User: The target is the UPF0728 protein C10orf53 homolog from Gnathostomata.

Target sequence: MPQAALVTIRYGPYESCGVVDHRTSRLQGLQAMLEANGHHCILEQFLDWNMVEIIVKGESVFTCKITDLDFGGDGKLDPICKAAVKAVNDAY

Starting antibody Fv, numbered sequentially along each chain: VH: EVQLVQSGAEVKKPGSSVKVSCKASGGNFRYSLVSWVRQAPGQGLEWMGGIVVIAGPTNYAQKFQGRVTITADESTSTAYMELSSLRSEDTAVYYCARRAVDPEEPAEYSWGQGTLVTVSS VL: NFMLTQPHSVSESPGKTVTISCTRSSGRVRSHPVYWYQQRPGSAPTTVIYRGIERASGVPDRFSGSIDSSSNSASLTISGLKTEDEADYYCQSSDNNIINMVFGGGTKLTVL

This is the structural model for those sequences.
């Protein structure tokens, strides 16, 4: 089992139903997948619109658009969440 | 509302060590980033290092690498900063500052009252 | 590694508006949270703005923060200046390691 690590998920605002805001519902699956793999996730807002960036040991290991992530859930069927977990695990 | 209370002022001799405590109340201490910042007389704020309490990773400013140790005790909601091999230029007010790393809590920093450490022969 | 540059001092009359800049030397300012701290003489710093634009608890709405991507800077704007606003103001940001803190050199605000 890989050693537990602190994973920082940086996320920007995006528009939904005419409102731009920082939202975490599309990050739920990503957090669930990373935590199931033994990582401690923290969320950090930034101002880069529609962006997700995953930081491990001070290095950016994965990026995607937040609007490309599935809404809610445990992330098991989201190919982007699977790719993100692989990238995090490979950074060790 | 998070409040931080630091240990009292200290007078130290060169070559000795000092350990300053920072007790947090309010908020969720486990989901904290605790930073240590000092301010020499008449000078600006200078970061020394910090700790994310959950999982415990630390990082230190290059200037203090090898002399500073930052720890946290979840059972007492207290962070510590120990600075070794003290010299006169280490005379300063030492602050702890804390923000949440949990998105359900506002991520503003709260600051301790400061701890004056005087290093004199 | 990056620096944050602030003016050394600014001054303005009561009731007027002042803006304090904070320019980031490398990396994008909007990719890392910017904080503004107020420090009155003899006192600990207190947080005024976090995440570049959000006021900390209890901070009057005449304080505002902004980010300008084209100049790679953050700004603190104080309208309706009061004599109690006379203080040192520090900006602070980070890099990919959120534990890291970089402070600006500080700006002394004088209210004439």
């Amino acid at each position: 089992m890989p050693q537990a690590a602190l994973v920082t998920i940086r996320y920007g605002p995006y528009e939904s139903c005419g409102v731009v805001d920082h939202r975490t519902s599309r990050l739920q699956g990503l957090q669930a997948m990373l935590e199931a793999n033994g990582h401690h996730c923290i969320l950090e807002q930034f101002l880069d619109w529609n962006m997700v960036e995953i930081i491990v040991k001070g290095e950016s290991v994965f990026t995607c658009k937040i609007t490309d992530l599935d809404f809610g859930g445990d992330g098991k069927l989201d190919p982007i969440c699977k790719a993100a977990v692989k990238a995090v695990n490979d950074a060790y | 509302e998070v409040q931080l209370v630091q240990s009292g002022a200290e007078v130290k001799k060169p070559g000795s060590s000092v350990k300053v405590s920072c007790k947090a109340s309010g908020g969720n201490f486990r989901y904290s980033l605790v930073s240590w910042v000092r301010q020499a007389p008449g000078q600006g704020l200078e970061w020394m290092g910090g700790i994310v309490v959950i999982a415990g990773p630390t990082n230190y400013a290059q200037k203090f690498q090898g002399r500073v140790t930052i720890t946290a005790d979840e059972s007492t909601s207290t962070a510590y900063m120990e600075l070794s091999s003290l010299r006169s230029e280490d005379t300063a007010v030492y602050y702890c500052a804390r923000r949440a790393v949990d998105p359900e809590e506002p991520a503003e920093y709260s600051w301790g009252q400061g701890t004056l450490v005087t290093v004199s022969s | 590694n990056f620096m944050l540059t602030q003016p050394h001092s600014v001054s303005e009359s009561p009731g007027k508006t002042v803006t304090i800049s904070c320019t980031r030397s490398s990396g994008r300012v909007r990719s890392h949270p910017v904080y503004w701290y107020q420090q009155r003489p003899g006192s600990a710093p207190t947080t005024v703005i976090y995440r570049g634009i959000e006021r900390a608890s209890g901070v009057p709405d005449r304080f505002s923060g902004s980010i300008d991507s084209s100049s790679n800077s953050a700004s603190l704007t104080i309208s309706g200046l009061k004599t109690e606003d006379e203080a040192d103001y520090y900006c602070q940001s980070s890099d990919n390691n959120i534990i890291n803190m970089v402070f600006g050199g500080g700006t002394k605000l004088t209210v004439l």

Reply: Every structure and every change in binding discussed here is a computational prediction, unconfirmed by measurement.

User: Where does the variant with lysine in place of VH Arg30 stand relative to the starting design?

Reply: Level with it in predicted binding, so the starting design remains the incumbent. This CDR-H1 arginine only grazes target His40, and lysine makes no lasting contact. A hydrogen bond from VL His32 to target Arg10 also disappears, at no evident cost. The edit exchanges one long, positive side chain for another at the rim of the site, where little seems to depend on it.

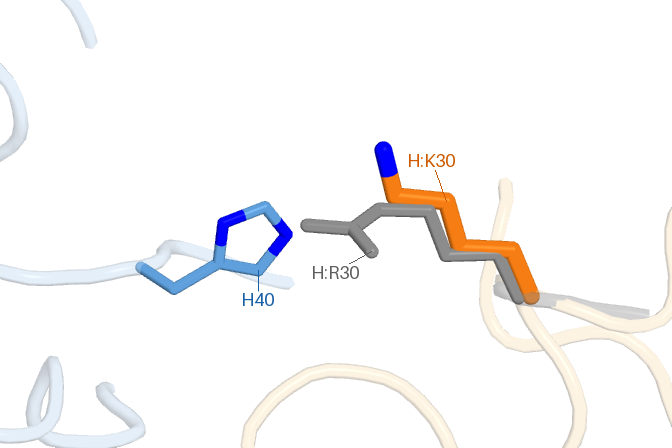
Lysine in place of VH Arg30 near target His40, with the old side chain gray, the new one orange and the target blue. Each close-up shows one of several predicted models, with close polar atoms joined by dashes; the text follows the consensus of the predictions, so the two can differ.

User: Does serine in place of VL Arg51 push affinity up or down?

Reply: Neither direction, the prediction suggests, and arginine stays. From CDR-L2, the arginine rests against target Gln45, which the much shorter serine hardly reaches. Giving up both that contact and the positive charge makes little difference, so arginine probably brings little net benefit here.

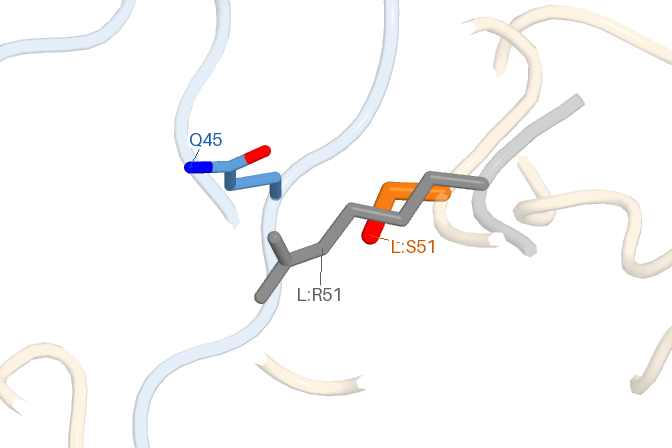
Serine in place of VL Arg51, shown with target Gln45.

User: Would glutamate in place of VL Arg51 be preferred over the incumbent?

Reply: No, the incumbent is predicted to bind far better and is kept. Arginine lies against target Gln45, but the glutamate variant cannot be placed reliably on the target, so there are no new contacts to interpret. Since serine is tolerated, losing the positive charge is unlikely to be the problem. Adding a negative one may be, as this stretch of the target includes the acidic Glu44 and Asp48.

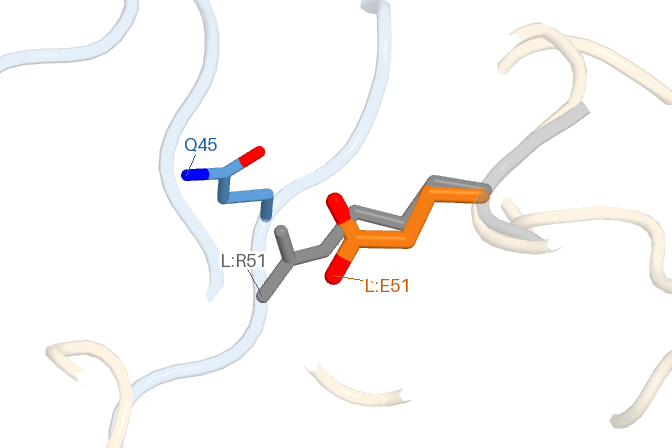
Glutamate in place of VL Arg51, overlaid on the incumbent's pose beside target Gln45.

User: Does aspartate in place of VH Pro103 tend to improve or spoil binding?

Reply: It improves predicted binding greatly, and this variant becomes the incumbent. The CDR-H3 proline touches target Leu43. Aspartate keeps that contact and also settles against Thr24, in a target loop, forming a hydrogen bond with it. Meanwhile, the backbone of VH Val101 gains a hydrogen bond to the backbone of target Leu43, and VH Val52 meets target Ile42.

Proline restricts the backbone and has no polar side-chain group. Aspartate may therefore help both by offering a partner to the threonine and by letting the loop lie better along the target strand, though this edit cannot separate those effects.

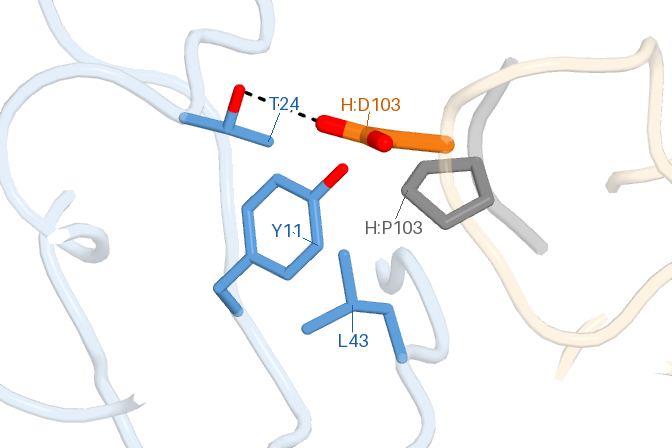
Aspartate in place of VH Pro103, with target Tyr11, Thr24 and Leu43.

User: Where does aspartate in place of VH Gly56 stand against the new incumbent?

Reply: Level, as modelled, so glycine is retained. Neither residue at this CDR-H2 position holds a contact with the target. Elsewhere, VL Arg30 adds a hydrogen bond to the backbone of target Leu47 without shifting the outcome. The loop appears to have room for an acidic side chain but no partner for it.

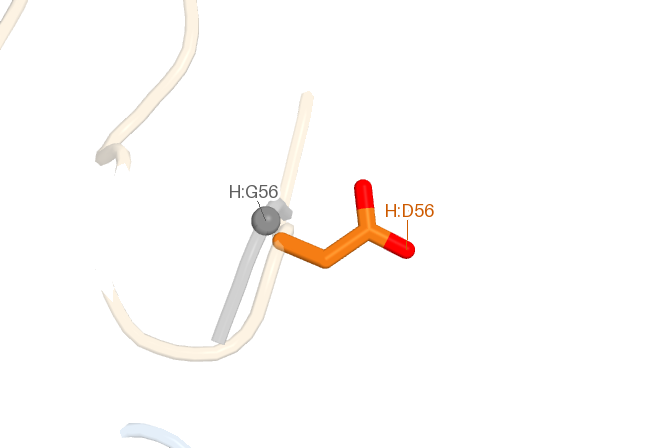
Aspartate in place of VH Gly56, with no target residue near enough to be drawn.

User: Which way does leucine in place of VL Ile98 move affinity?

Reply: Neither way in the prediction, and the incumbent stands. In CDR-L3, both residues lean on target Ile42 and Glu44. They are hydrophobic and equal in size, differing in where they branch, and this patch seems indifferent to that detail.

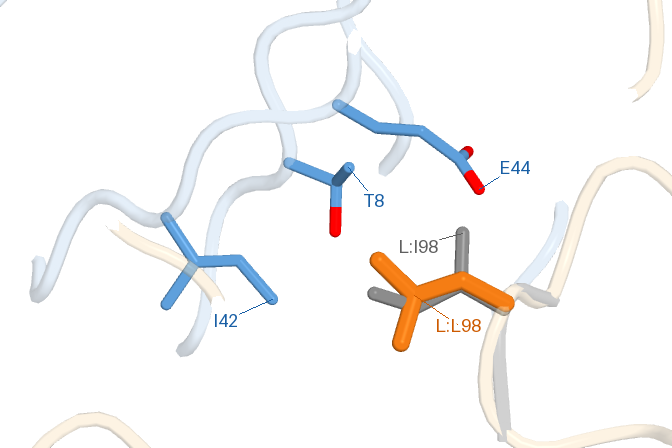
Leucine in place of VL Ile98, with target Thr8, Ile42 and Glu44.

User: Would isoleucine in place of VH Val101 be preferred for engaging the target?

Reply: No, its computed binding is far worse, so valine stays. Valine sits against target Ile42 while its backbone hydrogen-bonds to that of target Leu43. Isoleucine still touches Ile42, but the backbone bond is gone. Such bonds need a close, well-aligned approach, and the extra carbon plausibly holds CDR-H3 away from the strand. Even a conservative edit can be costly where the fit is close.

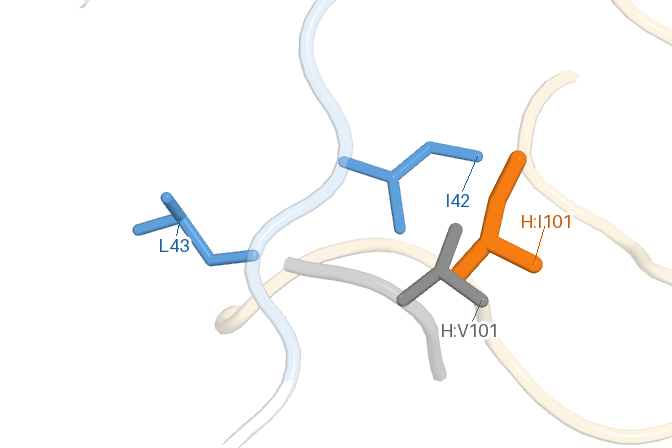
Isoleucine in place of VH Val101, with target Ile42 and Leu43.

User: Is glutamine in place of VL Arg51 likely to improve binding or spoil it?

Reply: It is predicted to improve it, and the edit joins VH Asp103 in a new incumbent. Just before this edit, the arginine both touches target Gln45 and hydrogen-bonds to it. Glutamine keeps the contact without the bond, so the contacts alone do not explain the gain.

One reading is that this position suits a neutral side chain long enough to reach Gln45. Serine is neutral but short, arginine carries a charge that may be costly to shield from water, and glutamate has nearly glutamine's shape with an apparently unwelcome negative charge. Serine and glutamate were assessed without VH Asp103, however, so the comparison is imperfect.

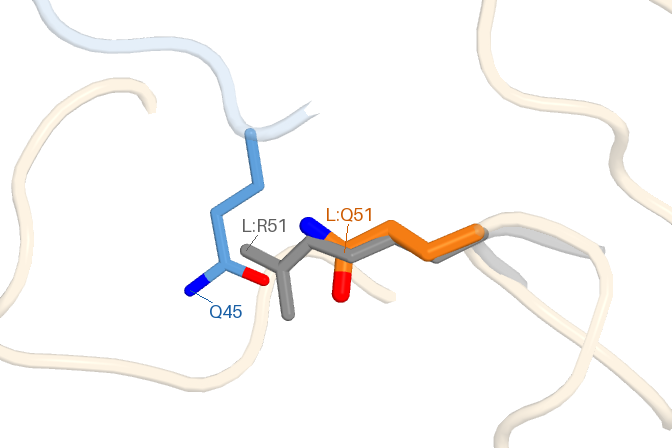
Glutamine in place of VL Arg51, beside target Gln45.

User: How does threonine in place of VH Asp102 compare with the incumbent?

Reply: The two are about even in expected binding, and aspartate remains. Either residue merely brushes target Leu43. Although its neighbors on both sides in CDR-H3 are sensitive to editing, this side chain seems to contribute little, as often happens when consecutive loop residues point in different directions.

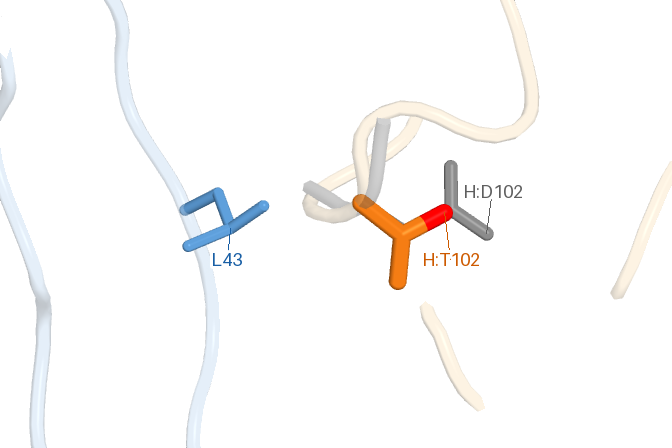
Threonine in place of VH Asp102, near target Leu43.

User: Does leucine in place of VL Pro33 send affinity up or down?

Reply: Up, by prediction, and the leucine is carried forward in the incumbent. The CDR-L1 proline contacts target Glu44, whereas leucine nestles against Phe46 and Leu47 in a target loop. VL Ser31 gains a hydrogen bond to target Arg10 and gives up the one to Asp48. The salt bridge from VH Arg99 to target Glu44 is lost, as is the contact between VL Ile67 and target Leu47.

Leucine is well suited to covering aromatic and aliphatic side chains, and burying that nonpolar patch probably outweighs the losses.

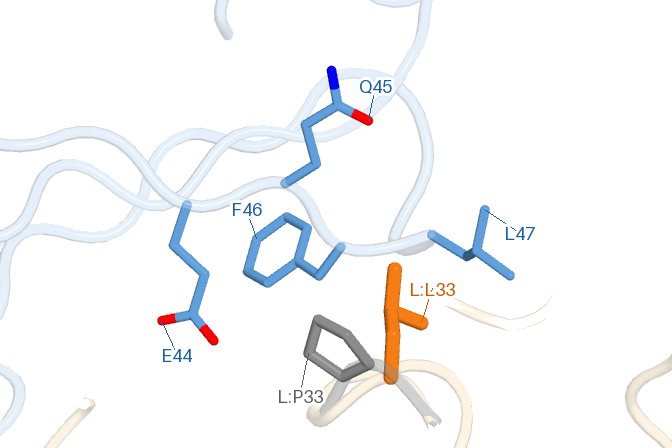
Leucine in place of VL Pro33, with target Glu44, Gln45, Phe46 and Leu47.

User: Would serine in place of VH Ile54 be favored over this incumbent?

Reply: No, the incumbent is modelled to bind better and keeps its isoleucine. That CDR-H2 side chain lies against target His40, which serine only skims. In the other chain, VL Asn96 gains hydrogen bonds to target Arg10 and the backbone of Gly58, while VL Ser31 and VL His32 lose bonds to Arg10. The simplest inference is that the histidine benefits from a bulky nonpolar neighbor, although the rearrangement around Arg10 may also contribute.

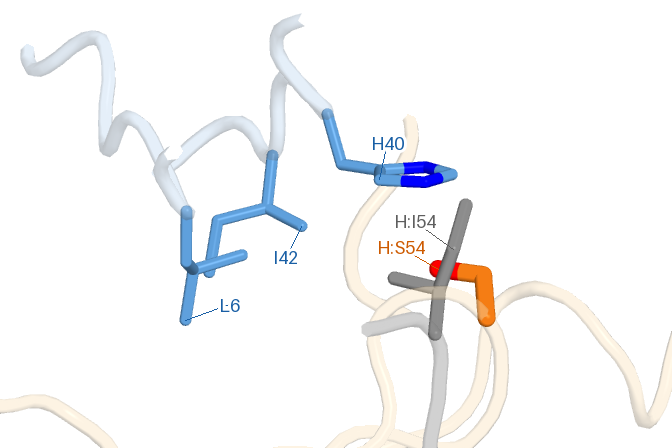
Serine in place of VH Ile54, with target Leu6, His40 and Ile42.

User: Does aspartate in place of VL Ser31 tend to help or harm binding?

Reply: It harms predicted binding severely, and serine stays. This CDR-L1 serine hydrogen-bonds to target Arg10 through both its backbone and its side chain. Aspartate keeps only the backbone bond and brings its negative charge close to target Asp48, while VL His32 loses its bond to Arg10.

The salt bridge from VH Arg99 to target Glu44 returns, VL Ile67 regains target Leu47, and VL Leu33 reaches target Gln45, but these do not compensate. An acid might look like a natural partner for Arg10, yet repulsion from Asp48 and the disrupted hydrogen bonds appear to dominate.

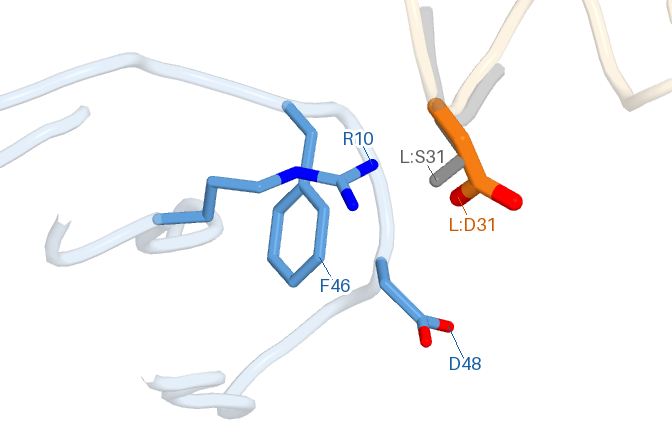
Aspartate in place of VL Ser31, with target Arg10, Phe46 and Asp48.

User: Where does glutamate in place of VH Arg30 stand relative to the incumbent?

Reply: Level in the prediction, so the edit is not adopted. Arginine has a glancing contact with target His40, and glutamate has none that persists. With both lysine and a charge reversal tolerated, this position seems too peripheral for its charge to matter.

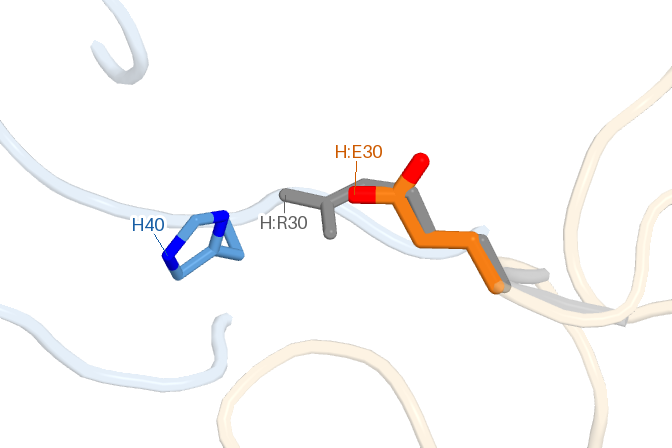
Glutamate in place of VH Arg30, shown with target His40.

User: Does histidine in place of VL Arg28 raise or lower affinity?

Reply: Computed affinity hardly moves, and the incumbent is unchanged. The CDR-L1 arginine forms a salt bridge with target Asp48, while histidine has no stable hold on the target. The bridge is apparently dispensable, perhaps because charges at a protein surface can be about as well satisfied by water as by each other.

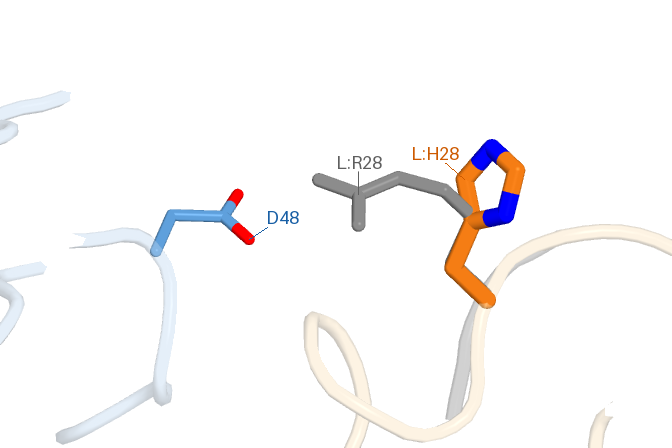
Histidine in place of VL Arg28, shown with target Asp48.

User: Would proline in place of VL Ile98 be preferred over the incumbent?

Reply: No, neither is predicted to bind better, so isoleucine remains. Proline keeps the contact with target Glu44 but loses Ile42. Elsewhere, VH Ala55 meets target Leu6, VH Arg99 pairs with target Glu44, and VL Leu33 touches target Gln45. These gains may offset the loss, or the position may simply be permissive, which would also fit the leucine result.

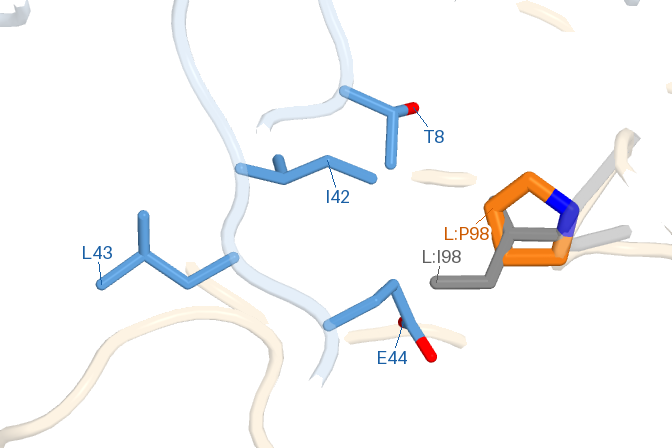
Proline in place of VL Ile98, with target Thr8, Ile42, Leu43 and Glu44.

User: Which design is best overall?

Reply: The one with aspartate in place of VH Pro103, glutamine in place of VL Arg51 and leucine in place of VL Pro33. It is predicted to bind far better than the starting design, and its interface is modelled with confidence.

Its sequence: VH: EVQLVQSGAEVKKPGSSVKVSCKASGGNFRYSLVSWVRQAPGQGLEWMGGIVVIAGPTNYAQKFQGRVTITADESTSTAYMELSSLRSEDTAVYYCARRAVDDEEPAEYSWGQGTLVTVSS VL: NFMLTQPHSVSESPGKTVTISCTRSSGRVRSHLVYWYQQRPGSAPTTVIYQGIERASGVPDRFSGSIDSSSNSASLTISGLKTEDEADYYCQSSDNNIINMVFGGGTKLTVL

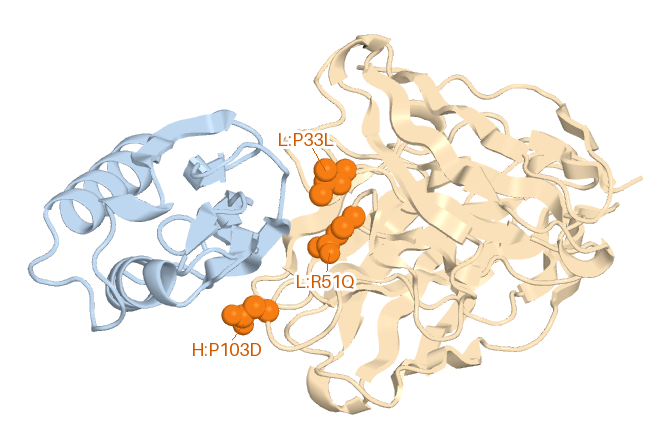
The whole final complex, with the target pale blue, the binder pale orange and the side chains that differ from the start as orange spheres.

User: What does this target want from a binder?

Reply: The predictions favor a close fit along the target strand from His40 to Gln45. In CDR-H3, that means valine at VH 101, compact enough to cover target Ile42 while the backbone bonds to Leu43, and aspartate at VH 103 to reach target Thr24. In CDR-H2, they favor a bulky nonpolar residue such as isoleucine at VH 54 against target His40. VH Val52 and VH Pro57 cover target Leu6, though no variant tests them.

On the VL side, the predictions favor leucine at 33 for target Phe46 and Leu47, neutral glutamine at 51 beside target Gln45, and a small, uncharged hydrogen-bonding residue such as serine at 31 for target Arg10. VH 30, 56 and 102 and VL 28 and 98 accept the replacements examined without benefit.

They disfavor extra bulk at VH 101, a return to proline at VH 103 or VL 33, a small polar residue at VH 54, and negative charge at VL 31 or VL 51, near the target's acidic stretch from Glu44 to Asp48.